# Side-chain replacements in a minibinder against a bacterial DUF1737 protein

The site on this target, a bacterial DUF1737 domain-containing protein, posed a problem of nonpolar packing. Aromatic and aliphatic side chains from helices and loops made up most of the surface, leaving few polar groups to orient a partner. A 90-residue helical minibinder had to cover this uneven patch without crowding it. Every structure and binding outcome described here was computed, and none was measured.

Target sequence: MSYSVLQRVAKGPLPMVFTSAEDIEALRILKDGGWVKVSFSAPPGRPGTATVTELTALGRFAMQFVQPDKDKP

Starting binder sequence: SEEAMRRPAIKAAKRAIKEFERQIEETGSEEEKKALKAFLEHVRELLKDLKTKPVKEAENRFKKRVAELGQKIPERIFLRLLRIFYEAIQ

In the starting model, the binder's third helix lay against target Gln64 and Phe65, while its fourth helix ran from target Ser2 and Tyr3 across Trp35 to Leu58 and Phe61. Each trial made one replacement in the baseline, meaning the best design up to that point.

## Trial 1: Y86I

Once Y86I was in the sequence, predicted affinity was far lower. Binder Tyr86, in the fourth helix, had rested against target Leu58 and Phe61, whereas the isoleucine variant could not be placed reliably on the target. A short, branched side chain probably could not supply the reach and broad face of the phenol ring. The starting design remained the baseline.

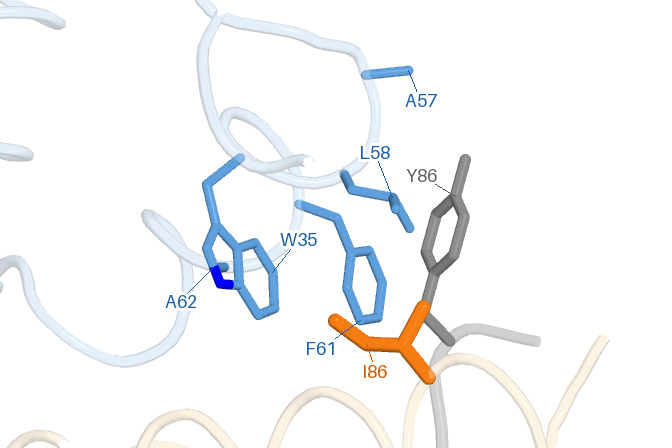
Y86I is shown near target Leu58 and Phe61, with the old side chain in gray, the new one in orange and target residues in blue. Here and below, any dashes link polar atoms that lie close in one sampled model; the text goes by what most predictions agree on, which may be fewer bonds.

## Trial 2: G70V

The G70V variant seemed, in the model, to bind about as strongly as the baseline. Binder Gly70, in the third helix, had only grazed target Tyr3, and valine made firmer contact with both Tyr3 and Val66 of the target. The added nonpolar contact brought no evident benefit, and glycine was retained.

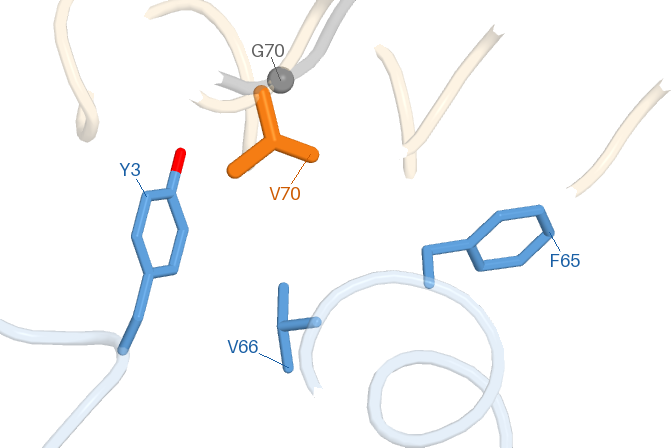
G70V is shown with target Tyr3, Phe65 and Val66.

## Trial 3: F62W

The replacement evaluated next was F62W, and the resulting binder was predicted to be about as tight as the baseline. Either ring at this third-helix position lay against target Phe65, so the larger indole found no new partner. Binder Ile89 also lost touch with target Phe61. The replacement was not kept.

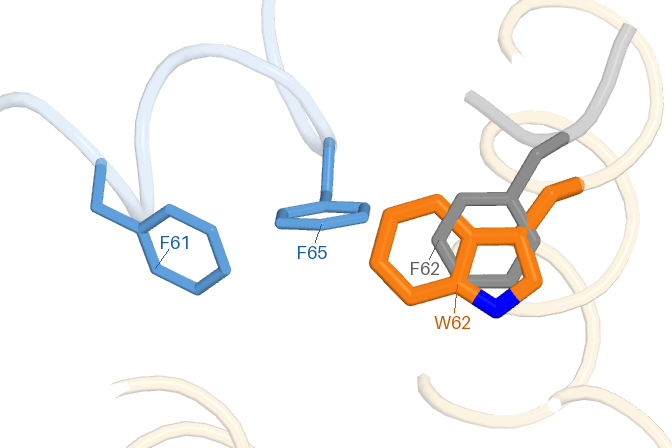
F62W is shown beside target Phe61 and Phe65.

## Trial 4: F78I

F78I tended to leave predicted binding alone. Binder Phe78, in the fourth helix, had leaned on target Tyr3, but isoleucine made no persistent contact with the target, and binder Glu75 lost its hydrogen bond to the backbone of target Ser2. These interactions apparently contributed little in this background. Phe78 stayed in the baseline.

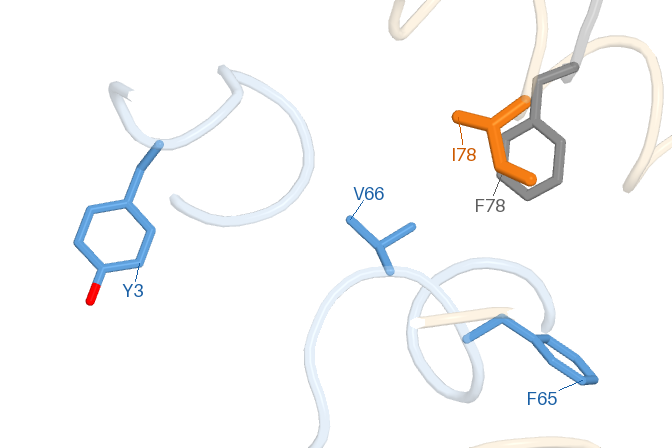
F78I is shown with target Tyr3, Phe65 and Val66.

## Trial 5: Y86E

The Y86E variant was expected to bind far more weakly than the baseline. The packing of binder Tyr86 against target Leu58 and Phe61 gave way to a complex with no dependable arrangement. Glutamate would bring a carboxylate to nonpolar side chains that cannot compensate for its loss of water, a plausible penalty on top of removing the ring. It was rejected.

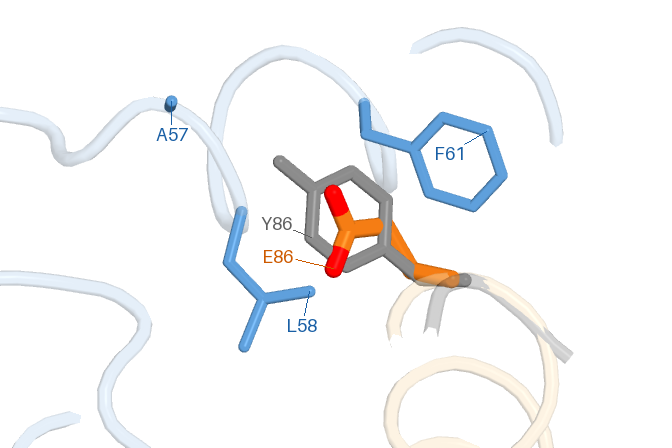
Y86E is shown near target Ala57, Leu58 and Phe61.

## Trial 6: Y86D

Relative to the baseline, Y86D made the computed interaction far weaker. Again no trustworthy binding geometry emerged, so new contacts could not be assigned. Aspartate carries the charge of glutamate on a shorter side chain and was presumably no better able to cover target Leu58 and Phe61. The binder kept Tyr86.

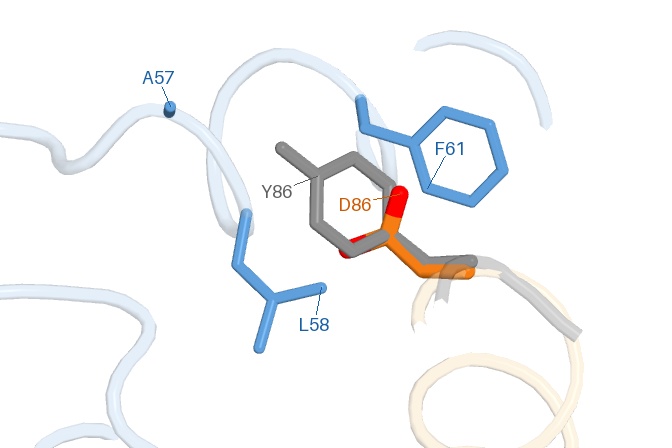
Y86D is shown near target Ala57, Leu58 and Phe61.

## Trial 7: L82I

With L82I in the sequence, predicted affinity was far higher. Binder Leu82, in the middle of the fourth helix, had touched target Ala62 and Phe65. Isoleucine preserved those contacts and also engaged target Trp35 and Phe61. One turn away, binder Leu79 gained packing against target Ile29 and Leu30, while binder Lys63 lost its hydrogen bond to target Gln64.

Because leucine and isoleucine are isomers, the gain most likely came from shape. Moving the branch closer to the backbone appeared to seat the side chain better among the target's aromatic rings, with benefits along the helix that outweighed the lost hydrogen bond. The L82I variant became the baseline.

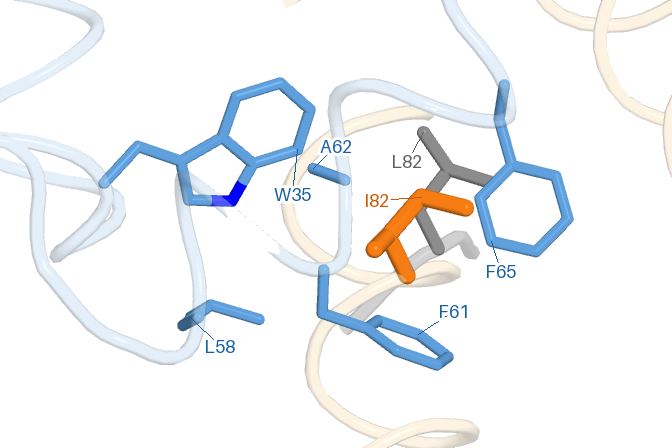
L82I is shown among target Trp35, Leu58, Phe61, Ala62 and Phe65.

## Trial 8: F78H

F78H, considered next, tended to worsen predicted binding. Histidine stayed against target Tyr3, as phenylalanine had, and added a hydrogen bond to it. Binder Lys63 regained its bond to target Gln64, and binder Glu75 formed one to the backbone of target Met1. Binder Leu79, however, exchanged its contacts with target Ile29 and Leu30 for contact with Tyr3. The new hydrogen bonds, which must compete with water, may not have repaid that loss of aliphatic packing. Phe78 was retained.

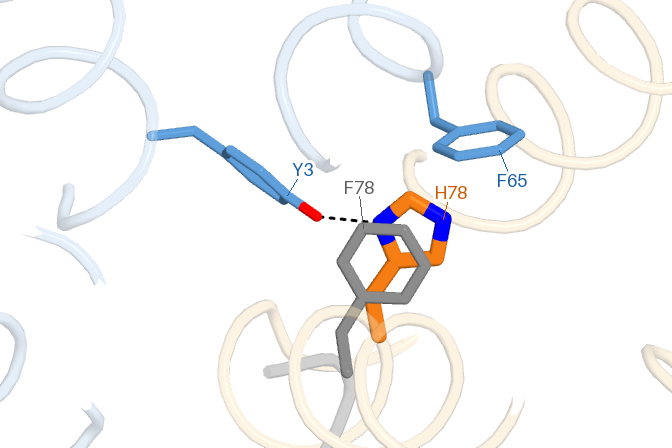
F78H is shown beside target Tyr3 and Phe65.

## Trial 9: Y86L

Compared with the baseline, the Y86L variant was expected to bind much more weakly. Without the tyrosine lying on target Leu58 and Phe61, the model gave no reliable placement of the binder. Leucine is hydrophobic and well suited to a helix, which suggested that those properties alone were insufficient at binder position 86. The baseline was unchanged.

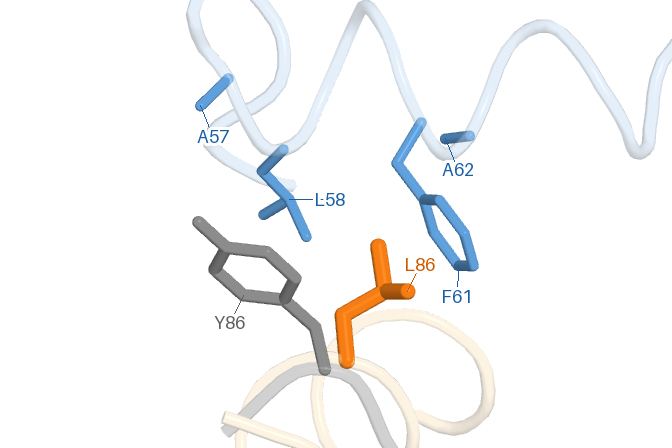
Y86L is shown with target Ala57, Leu58, Phe61 and Ala62.

## Trial 10: F85W

The F85W variant appeared in the prediction to bind about as strongly as the baseline. Binder Phe85, in the fourth helix, had contacted target Phe61, and tryptophan spanned both Phe61 and Phe65. There was evidently room for a larger ring, but the wider contact offered no clear advantage and the replacement was not carried forward.

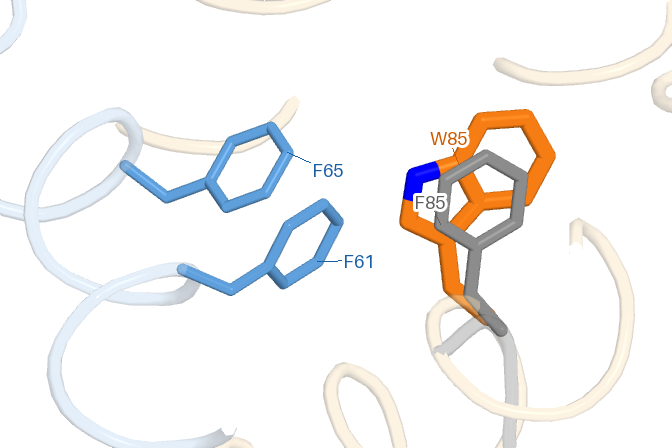
F85W is shown beside target Phe61 and Phe65.

## Trial 11: R83T

Evaluation of R83T gave a binder predicted to be looser than the baseline. In the starting design, Arg83 of the fourth helix had touched target Trp35 and hydrogen-bonded to the backbone of target Gly33, but in the current baseline it lay against target Leu58. Threonine kept that contact, and binder Glu75 gained a hydrogen bond to the backbone of target Met1. The contacts therefore did not explain the decline, although threonine's short reach or low helix propensity may have contributed. Arginine was retained.

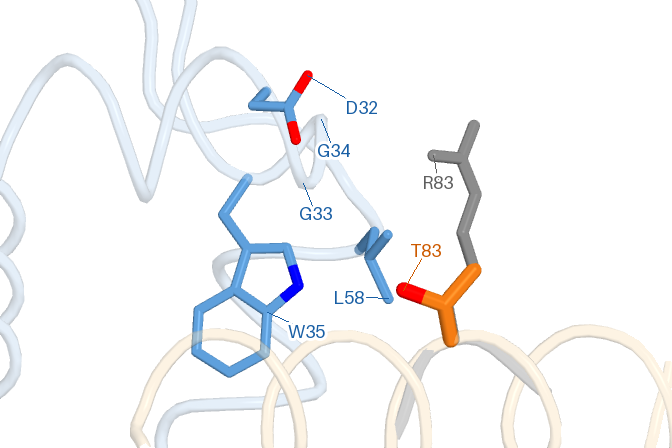
R83T is shown with target Asp32, Gly33, Gly34, Trp35 and Leu58.

## Trial 12: R83E

Relative to the baseline, R83E made the modelled interaction neither appreciably stronger nor weaker. Glutamate met target Leu58 just as arginine had. Tolerance of the reversed charge argued against a need for a cation here. Unlike threonine, both residues are flexible and helix-compatible, which may have mattered more. The baseline kept Arg83.

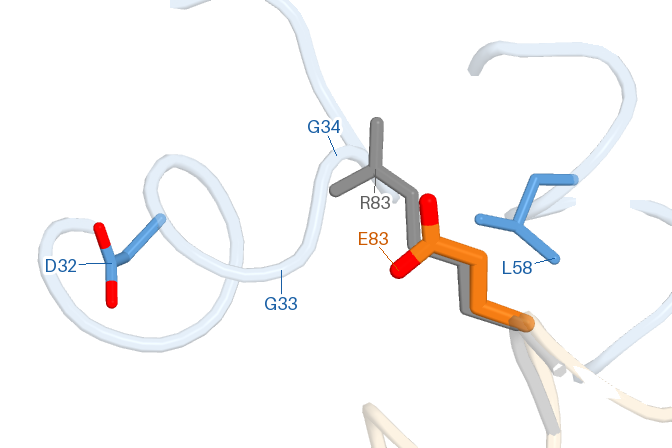
R83E is shown with target Asp32, Gly33, Gly34 and Leu58.

## Trial 13: Y86V

Once Y86V was introduced, predicted affinity fell sharply. The ring that had covered target Leu58 and Phe61 was gone, and no credible docked arrangement remained. Valine thus behaved like isoleucine, leucine, glutamate and aspartate. Since nonpolar and charged residues fared alike, loss of the tyrosine side chain itself was the simplest explanation. The replacement was discarded.

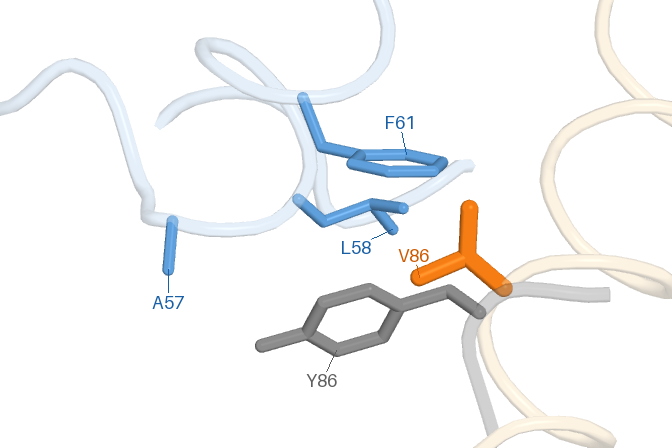
Y86V is shown near target Ala57, Leu58 and Phe61.

## Trial 14: L79V

The L79V variant seemed, by computation, to bind more strongly than the baseline. Binder Leu79, in the fourth helix, had contacted target Ile29, Leu30, Gly33 and Trp35, where a target helix runs into a loop. Valine no longer reached Leu30 but kept the rest. A compact side chain may have fitted this spot with less crowding, though the contacts alone did not establish that. L79V joined L82I in the baseline.

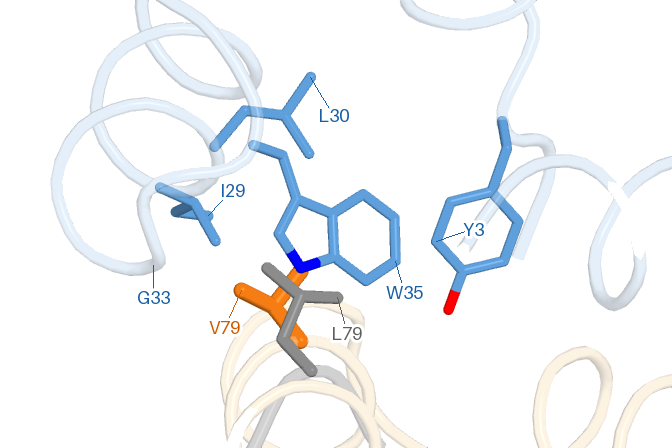
L79V is shown among target Tyr3, Ile29, Leu30, Gly33 and Trp35.

## Trial 15: V43L

When V43L was evaluated, the resulting binder was predicted to be about as tight as the baseline. Position 43 lay in the binder's second helix, and neither residue there engaged the target consistently. Binder Val79 lost its contact with target Ile29 at no apparent cost. The replacement was not adopted.

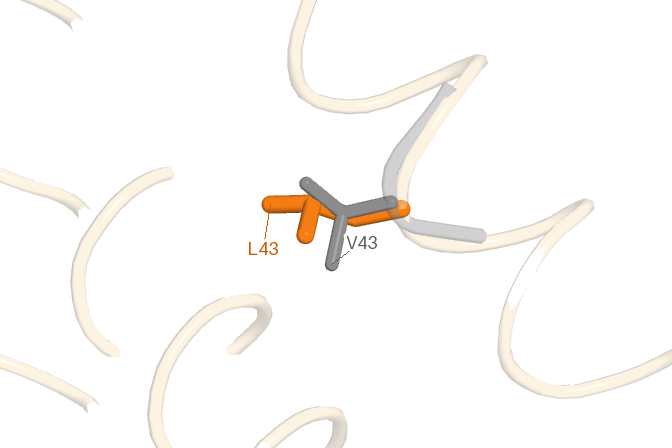
V43L is shown with no target residue close enough to be drawn.

## Trial 16: I73Y

I73Y tended to leave computed binding where it was. In the loop between the binder's third and fourth helices, neither isoleucine nor the larger tyrosine held a contact with the target, so the ring added no interface. Binder Val79 again lost touch with target Ile29. Ile73 was retained.

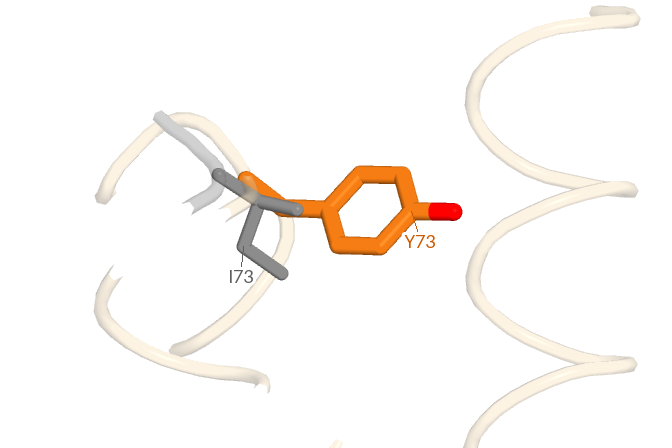
I73Y is shown without target residues, none being near enough to draw.

## Trial 17: V79F

The V79F variant was expected to bind far more weakly than the baseline. Phenylalanine kept valine's contacts with target Ile29 and Trp35 and reached Leu30, but lost Gly33. Binder Glu75 gained hydrogen bonds to the backbone of target Met1 and Ser2. Valine, leucine and phenylalanine thus ranked progressively worse as size increased, consistent with limited room beside the target's Gly33 loop. Val79 stayed in the baseline.

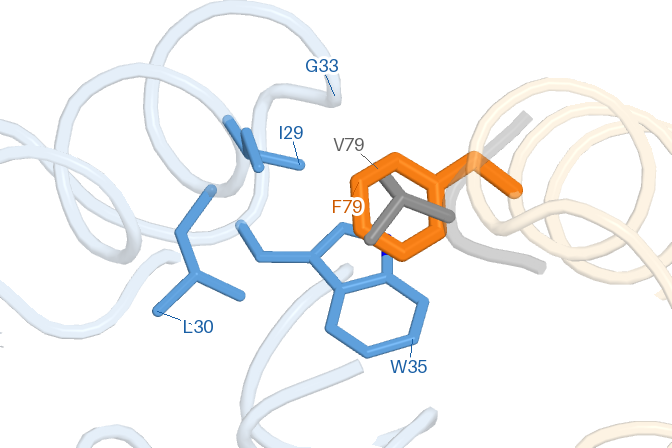
V79F is shown with target Ile29, Leu30, Gly33 and Trp35.

## Trial 18: R7E

Relative to the baseline, R7E left the predicted interaction essentially unchanged. Neither arginine nor glutamate at this position in the binder's first helix had a lasting target contact, which probably explained why the charge reversal mattered so little. It was not kept.

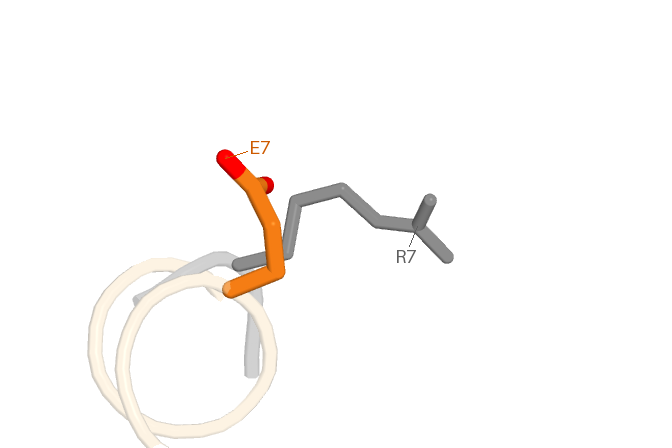
R7E is shown with no target residue within drawing distance.

## Trial 19: Q71K

With Q71K in place, predicted affinity was about the same. Binder Gln71, in the third helix, had touched target Met1, whereas lysine found no regular partner. The backbone of binder Val79 gained a hydrogen bond to target Trp35. These changes were presumably minor or offsetting, and Gln71 was retained.

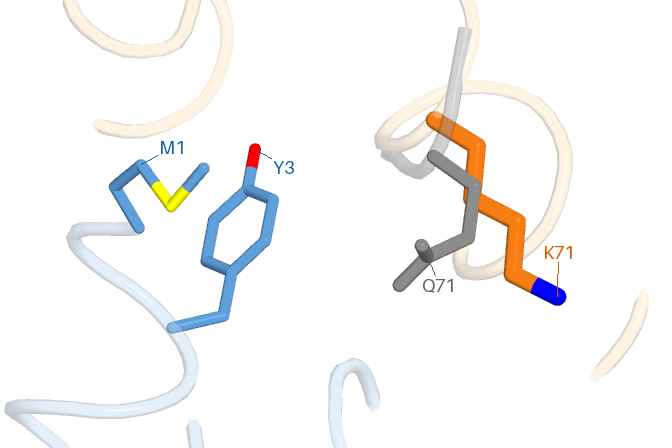
Q71K is shown near target Met1 and Tyr3.

## The L79V+L82I design

The best design overall carried L79V+L82I. It was predicted to bind far more strongly than the starting design, and its interface was modelled with confidence.

Final binder sequence: SEEAMRRPAIKAAKRAIKEFERQIEETGSEEEKKALKAFLEHVRELLKDLKTKPVKEAENRFKKRVAELGQKIPERIFVRLIRIFYEAIQ

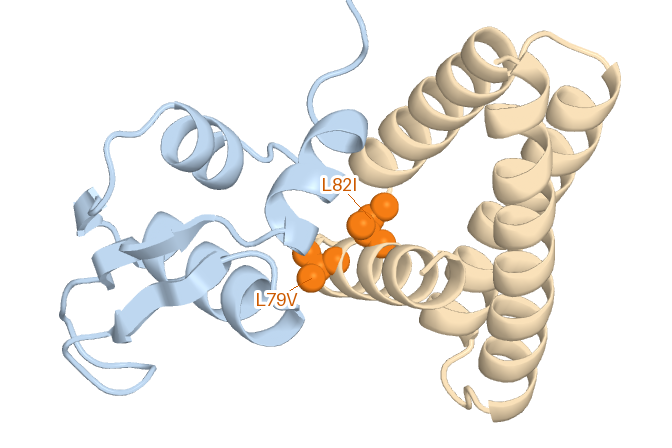
The whole final complex is shown with the target in pale blue, the binder in pale orange and the side chains changed by L79V+L82I as orange spheres.

## What the target asked of a binder

The predictions favored a closely fitted nonpolar face on the binder's fourth helix, carried by positions 79, 82 and 86. Position 79 did best with a small valine against target Ile29, Gly33 and Trp35. Position 82 favored isoleucine over leucine among target Trp35, Phe61, Ala62 and Phe65. Position 86 favored tyrosine against target Leu58 and Phe61, although no other aromatic residue was tried, so the roles of ring and hydroxyl were not separated.

Around this core, binder Phe85 and Ile89 covered target Phe61, and binder Phe62, Lys63, Val66 and Ala67 surrounded target Phe65. Binder positions 62 and 85 accepted either phenylalanine or tryptophan, position 78 was best left nonpolar, and position 83 accepted a flexible side chain of either charge.

The predictions disfavored aliphatic or acidic residues at binder position 86 and a bulky ring at 79 most strongly, followed by histidine at 78 and threonine at 83. Replacements away from the interface made little difference, and added hydrogen bonds were no guarantee of improvement. Predicted binding depended most on side-chain shape at the center of the nonpolar patch.